# Reading a nanobody interface on a MliC family protein, one edit at a time

The surface this nanobody covers is a patch of β-strands and loops on a MliC family protein from Phenylobacterium sp. It includes a stretch near the N-terminus, a strand bearing a tyrosine, a loop rich in serine and glycine, and another loop bearing a phenylalanine. All structures and outcomes here are computed predictions, with no affinity measurements behind them.

Target sequence: MLNPHQPAAVLHCDNGETVEASYADDIAIVRYKNRRHVMRSVISGSGARYVGEGMQWWTKGFDRGTIAPILPGEDVASAEPVTCRAGPPPP

Starting nanobody: EVQLVESGGGLVQPGGSLRLSCAASGRTSSILKMGWFRQAPGQEREFVALIMWSSGNTDYSDSAKGRFTISRDNAKNTVYLQMNSLKPEDTGVYFCAARTILDLNKLYWGQGTQVTVSS

Structure prediction before any mutation:
């Protein structure tokens, strides 16, 4: 299911960065700050939360998510999350 | 391609309940999430609720929390929105929406079902 030619979702973050995300089954591939992170879906109270390779990606609604580093030993990232939103491409 | 057909809208008094349905057809195995938006006349569509297809996890707008419940029947490729304690502010056209893994930058939309909450 992870097809490298499928277009990724593109979200623009409040810190000026971009998240590119693609999904298959319980896996998310998230590119952030020019690094690719392979993450797995984990239990969450709402939305869809993915954790892997030192990062947490937590989707909310159809068009946004938050990204944060997750430290060793943490179940949920304690760092301040950055909000990212899908939208029209910039001009 | 995925097609979405809503049903269950109607006229209801304040405090009443309605249950909306949205049946998906076509390439339904690619569905990542499905949910609901609503639109009052002269306003933009606003998010109401969604459900993640694989896990069943849900997400709600602030106005929907505590009053609306989204659920799914994967065998029928259908999502439901149970709306309780309806208020006149809930009046609008309710649209089903889906995100698929085949084009993560596109939303599929139904044609909408009218909900009217009025005395």
């Amino acid at each position: 299911m992870l097809n490298p030619h499928q277009p990724a979702a593109v979200l623009h973050c409040d810190n000026g960065e971009t998240v590119e995300a693609s999904y298959a089954d319980d896996i998310a591939i998230v590119r952030y700050k020019n690094r690719r992170h392979v993450m797995r879906s984990v239990i969450s109270g709402s939305g869809a939360r993915y954790v892997g390779e030192g990062m947490q990606w937590w989707t909310k609604g159809f068009d946004r998510g938050t990204i944060a580093p997750i430290l060793p030993g943490e179940d949920v990232a304690s760092a301040e999350p950055v909000t990212c939103r899908a939208g029209p491409p910039p001009p | 391609e995925v097609q979405l057909v809503e049903s269950g809208g109607g006229l209801v008094q304040p405090g009443g309940s309605l249950r909306l349905s949205c049946a998906a057809s076509g390439r339904t195995s690619s569905i990542l999430k499905m949910g609901w938006f609503r639109q009052a006349p002269g306003q933009e569509r606003e998010f109401v609720a969604l459900i993640m297809w694989s896990s069943g996890n849900t997400d709600y707008s602030d106005s929907a929390k505590g009053r609306f419940t989204i659920s799914r029947d994967n065998a029928k490729n259908t999502v439901y929105l149970q709306m309780n304690s309806l208020k006149p502010e809930d009046t609008g056209v309710y649209f089903c929406a889906a995100r698929t893994i085949l084009d993560l930058n596109k939303l599929y939309w139904g044609q909408g079902t009218q909900v009217t909450v009025s005395s």

Residues are numbered sequentially along each chain, without an antibody numbering scheme. At the start, binder residues from all three CDRs and the framework gather around target G61 and F62. CDR2 also meets target S44, G47 and A48, CDR1 reaches target Y23, and CDR3 lies along target A8 to V10. Each mutant is made from, and compared with, the working design, meaning the best one so far.

## 1. M34->I

With M34->I in CDR1, predicted affinity rises. Methionine only grazes target F62, and isoleucine does the same, so the contacts don't explain the gain. A stiffer, β-branched side chain may support the nanobody's own structure next to binder K33, but that is a guess. I34 joins the working design.

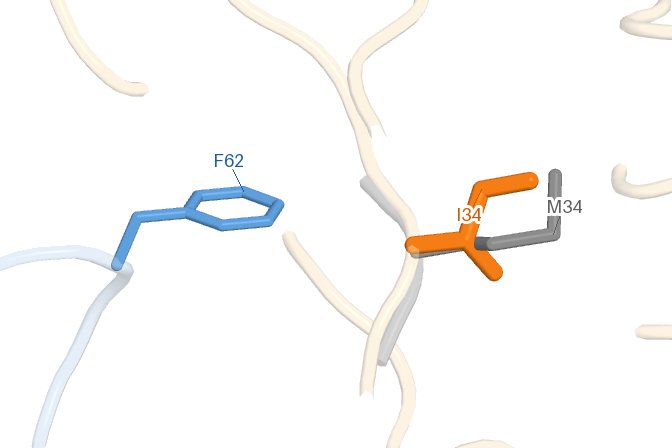
M34->I beside target F62, with the old side chain in gray, the new one in orange and the target in blue. These views use one predicted model apiece and draw its polar contacts as dashes; a bond that most other predictions lack is treated as absent in the text.

## 2. L50->F

The modelled interaction gets much weaker with L50->F in CDR2. Leucine sits against target G61 and F62, whereas the phenylalanine mutant cannot be placed on the target with any certainty. Both side chains are hydrophobic, so the likely problem is shape: a broad, rigid ring may not fit where leucine does. L50 stays.

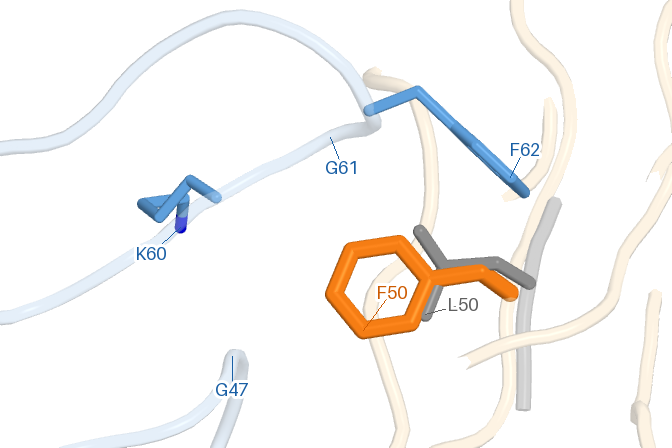
L50->F shown with target G47, K60, G61 and F62.

## 3. N57->Q

N57->Q, also in CDR2, leaves predicted affinity about the same. Asparagine hydrogen-bonds to target S44 and to the backbone of target G47. Glutamine carries the same amide one carbon farther out and bonds to the S44 backbone instead. This loop seems to offer an amide more than one workable arrangement. With nothing gained, the working design keeps N57.

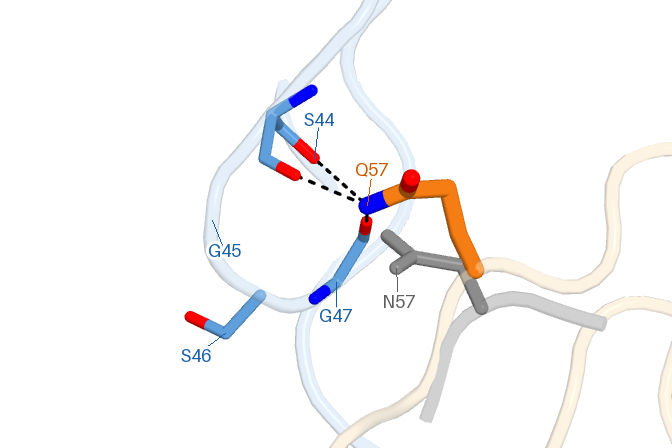
N57->Q beside the target loop of S44, G45, S46 and G47.

## 4. L104->P

In CDR3, L104->P makes the modelled interaction stronger. Leucine touches target A8, A9, S22 and Y23. Proline keeps the alanines, lets go of S22 and Y23, and picks up target P7. Its compact ring plausibly suits this run of small nonpolar residues, and its restricted backbone may help hold CDR3 in shape. P104 is carried forward.

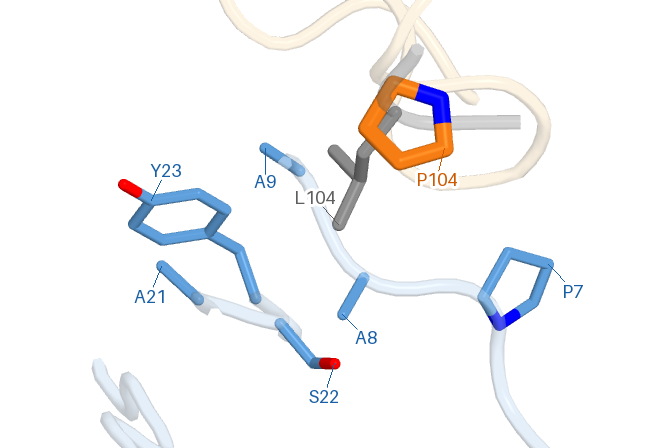
L104->P with target P7, A8, A9, A21, S22 and Y23.

## 5. R99->E

Predicted affinity falls sharply with R99->E in CDR3. In the working design, arginine lies against target F62, hydrogen-bonds to its backbone and forms a salt bridge with target D63. The glutamate mutant yields no dependable binding arrangement. Glutamate cannot donate that hydrogen bond and would bring a negative charge toward D63, which probably accounts for the loss. R99 is retained.

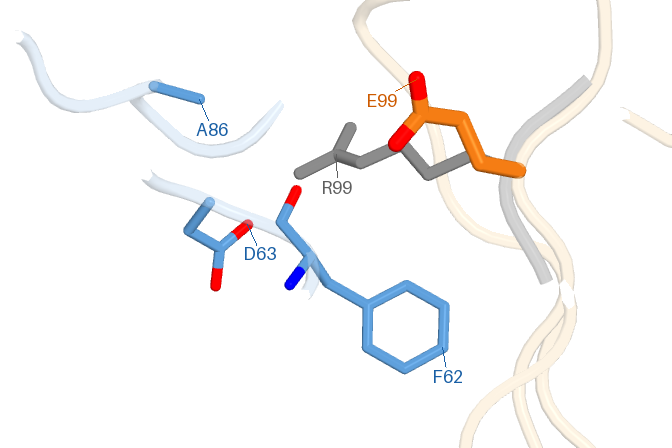
R99->E, with the mutant laid onto the earlier design's pose, near target F62, D63 and A86.

## 6. K33->G

K33->G in CDR1 brings a large drop in predicted affinity. Lysine hydrogen-bonds to the backbone of target G61 and rests against target F62, putting its polar tip and its hydrocarbon stem to use. With glycine, the position of the binder becomes uncertain. Losing the side chain is the simplest explanation, though extra backbone flexibility could contribute. The edit is dropped.

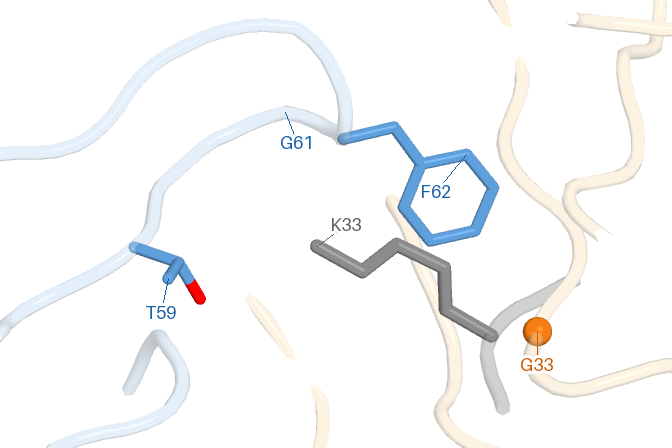
K33->G alongside target T59, G61 and F62.

## 7. L32->I

For L32->I in CDR1, the modelled interaction is far weaker. Isoleucine contacts target Y23 just as leucine does, and the differences turn up elsewhere. Binder S54 now touches target D25 and bonds to its backbone. Meanwhile binder N57 loses its hydrogen bonds to target S44 and G47, and binder N105 loses its bond to target A8. This suggests that a new shape at position 32 shifts how the whole binder sits. L32 remains.

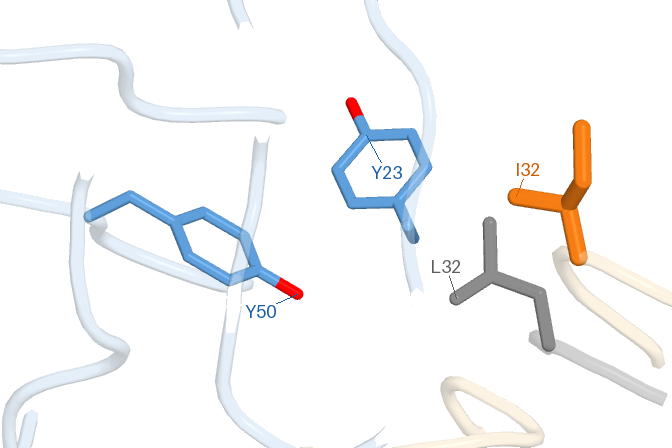
L32->I next to target Y23 and Y50.

## 8. N105->T

Changing CDR3 by N105->T sends predicted affinity steeply down. Asparagine hydrogen-bonds to the backbone of target A8 and V10 while lying against A9. Threonine makes no persistent contact with the target. Although it is polar, its shorter reach and hydroxyl group appear unable to replace an amide that can donate and accept hydrogen bonds along an exposed backbone. N105 is kept.

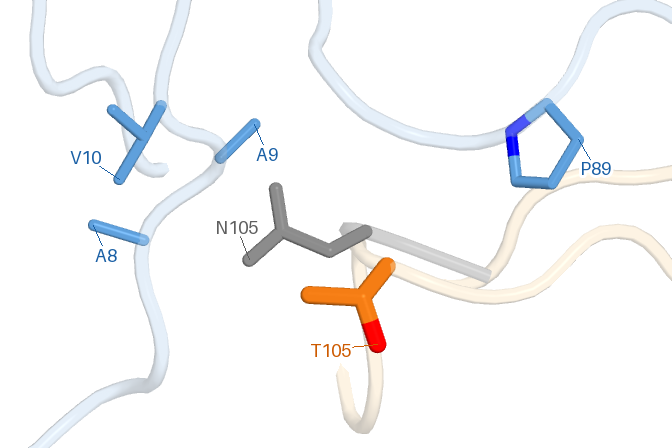
N105->T with target A8, A9, V10 and P89.

## 9. L32->Y

The L32->Y mutant has a weaker modelled interaction, though the loss is smaller than with isoleucine. Tyrosine keeps leucine's contact with target Y23 and also reaches target A9. Again binder S54 bonds to the backbone of target D25, and binder N57 leaves target S44 and G47, this time for target S41. Both replacements therefore disturb CDR2's contacts, and the added local contact apparently does not compensate. Leucine stays in the working design.

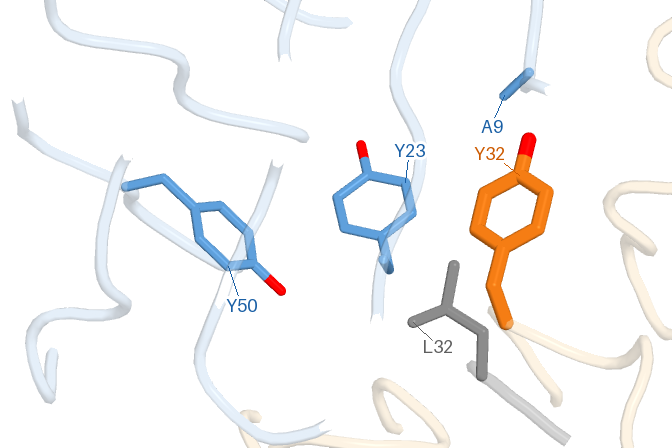
L32->Y among target A9, Y23 and Y50.

## 10. N105->L

With N105->L, predicted affinity falls a long way. Leucine is close to asparagine in size, but its side chain cannot form the hydrogen bonds to target A8 and V10, and it only brushes target A9 and V10. Binder D59 gains a hydrogen bond to target S46 without rescuing the mutant. Taken with threonine, this points to a need for the amide itself. The edit is discarded.

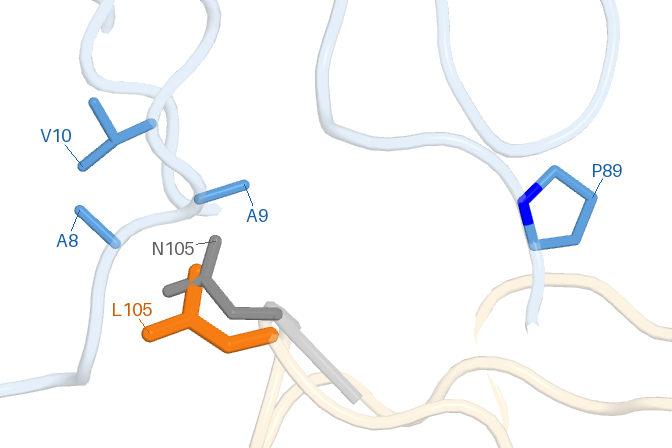
L replacing N at binder position 105, near target A8, A9, V10 and P89.

## 11. L102->I

Predicted affinity is essentially unchanged by L102->I in CDR3. Leucine and isoleucine each make only glancing contact with target P7. The position lies at the rim of the interface, where rearranging a hydrophobic side chain of the same size seems to matter little. The working design continues with L102.

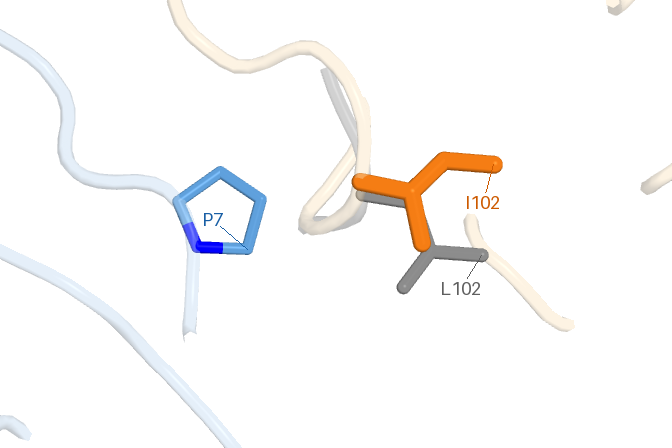
L102->I near target P7.

## 12. L50->Y

L50->Y greatly weakens the modelled interaction. Leucine's fit against target G61 and F62 gives way to a complex with no reliable placement, as happened with phenylalanine. The added hydroxyl offers no remedy. Similar results from both aromatic replacements support the inference that this space is too tight for a ring, and leucine is retained.

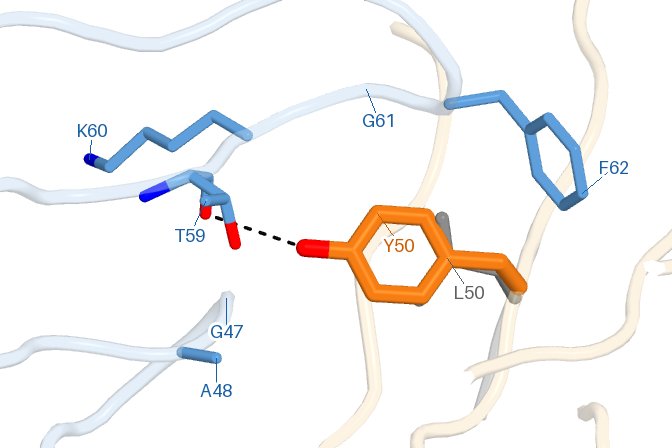
Binder edit L50->Y with target G47, A48, T59, K60, G61 and F62.

## 13. G35->D

Predicted affinity drops heavily with G35->D in CDR1. Glycine makes only marginal contact with target F62, yet the aspartate mutant has no well-defined bound position. Glycine may be valuable for the room it leaves. Aspartate would add bulk and a charge beside an aromatic ring surrounded by largely hydrophobic binder groups. G35 stays.

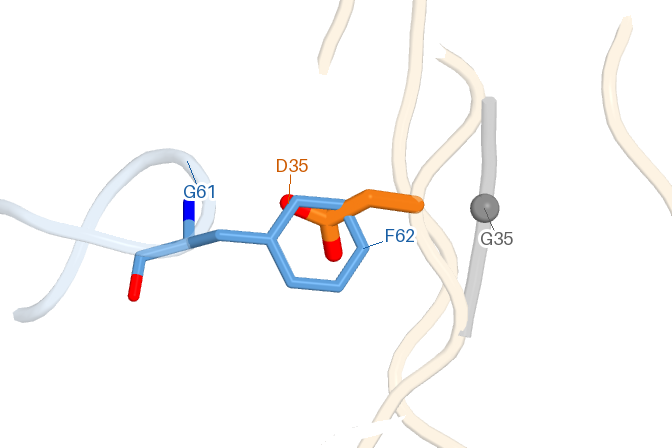
G35->D, with the mutant laid onto the earlier design's pose, by target G61 and F62.

## 14. L107->F

After L107->F in CDR3, the modelled interaction becomes much weaker. Leucine contacts target F62, and phenylalanine keeps that contact while also reaching target P89. The contacts alone don't account for the loss. The larger ring may fit less comfortably around F62, but in any case touching more of the target brings no predicted benefit here. L107 is kept.

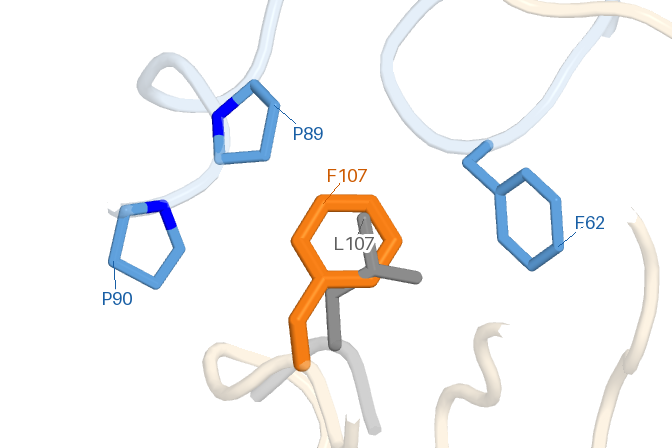
L107->F with target F62, P89 and P90.

## 15. L102->V

L102->V raises predicted affinity. Valine, like leucine and isoleucine, has only a faint contact with target P7, so the reason is not evident at the interface. Since isoleucine made no difference, β-branching alone is an unlikely explanation, and valine's smaller size may suit the CDR3 loop. V102 enters the working design.

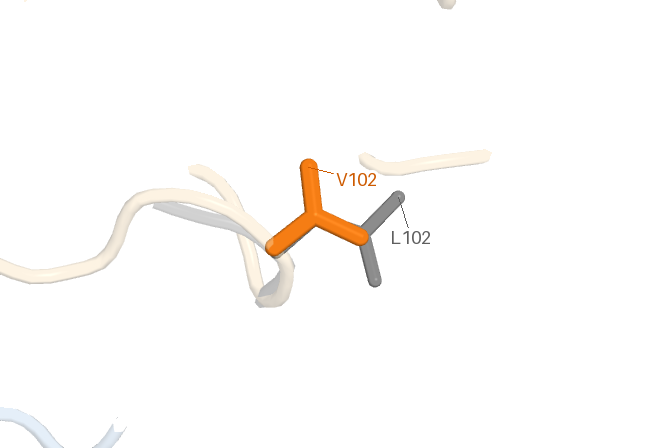
L102->V, with no target residue close enough to be drawn.

## 16. N105->T

Made in the design that now carries V102, N105->T again lowers predicted affinity by a wide margin. Asparagine's backbone bonds to target A8 and V10 and its contact with A9 disappear, and threonine finds no lasting partner.

Other contacts move too. Binder N57 trades target S44 and G47 for S41, binder D59 gains hydrogen bonds to target S46 and the G47 backbone, and binder I101 loses contact with target Y23. The asparagine at 105 may thus help position the binder as a whole, and it stays.

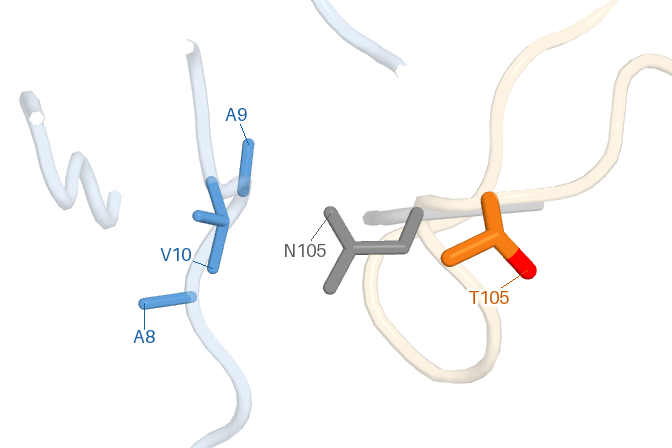
N105->T beside target A8, A9 and V10.

## 17. N105->Y

The modelled interaction is far weaker with N105->Y. Where asparagine bonds along target A8 to V10, tyrosine leaves the complex without a credible arrangement. Its hydroxyl can form hydrogen bonds, but sits at the end of a bulky ring. Threonine, leucine and tyrosine all fare badly, consistent with a need for a compact amide. N105 remains.

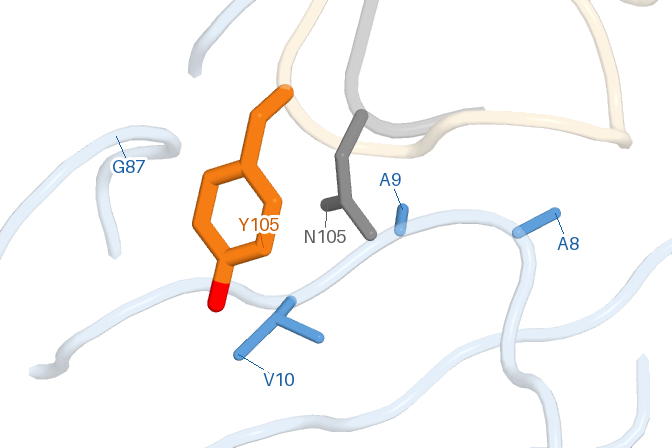
N105->Y with target A8, A9, V10 and G87.

## 18. R99->H

With R99->H, predicted affinity falls, though less than with glutamate. Histidine preserves the contact with target F62 but loses arginine's hydrogen bond to its backbone and the salt bridge to target D63. Shorter and mostly neutral, it seems to do only the nonpolar part of arginine's job, while avoiding the repulsion expected of glutamate. R99 is retained.

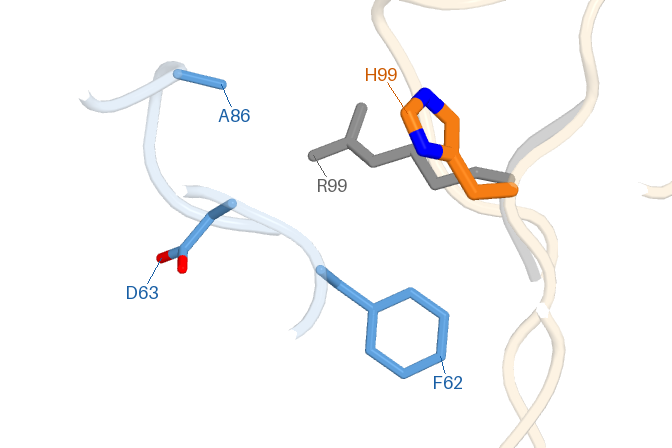
R99->H near target F62, D63 and A86.

## The resulting design

The best design overall combines M34->I, L104->P and L102->V. Its predicted affinity is far higher than that of the starting nanobody, and its interface is modelled with confidence.

Final nanobody: EVQLVESGGGLVQPGGSLRLSCAASGRTSSILKIGWFRQAPGQEREFVALIMWSSGNTDYSDSAKGRFTISRDNAKNTVYLQMNSLKPEDTGVYFCAARTIVDPNKLYWGQGTQVTVSS

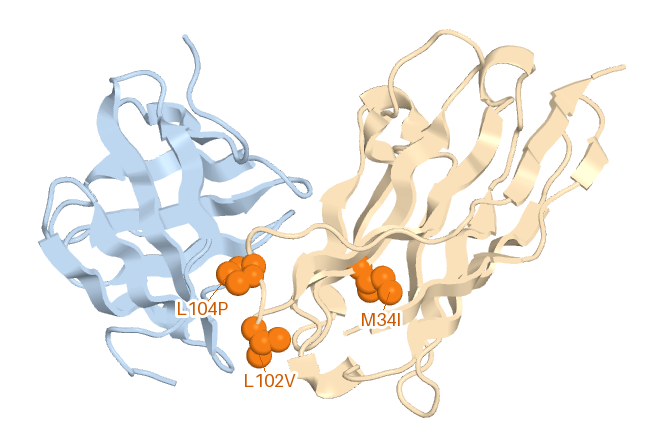
The whole final complex, with the target in pale blue, the binder in pale orange and the side chains that differ from the start as orange spheres.

## What this target wants from a binder

The predictions favor a close-fitting enclosure for target F62, built from binder K33, F37, F47, L50, R99 and L107. Leucine is preferred to the aromatic replacements tried at 50 and 107, and glycine to aspartate at 35. Long, positively charged side chains suit 33 and 99, where they lie against the ring and bond to the target backbone, with R99 also pairing with target D63. Shortening either is disfavored, and an acid at 99 especially so.

Along target P7 to V10, the predictions favor proline at binder 104 and asparagine at 105, whose backbone bonding none of the tested replacements reproduces. At target Y23, they favor leucine at binder 32, with binder I101 alongside. The target's serine and glycine loop is held by binder N57, T58 and D59, with binder M52 against neighboring A48, and either asparagine or glutamine serves at 57.

At the margins, isoleucine at binder 34 and valine at 102 improve predicted affinity despite hardly meeting the target. Overall, the predictions favor keeping the hydrogen bonds to the target backbone, refining the edges with compact nonpolar residues, and avoiding extra bulk or negative charge around target F62.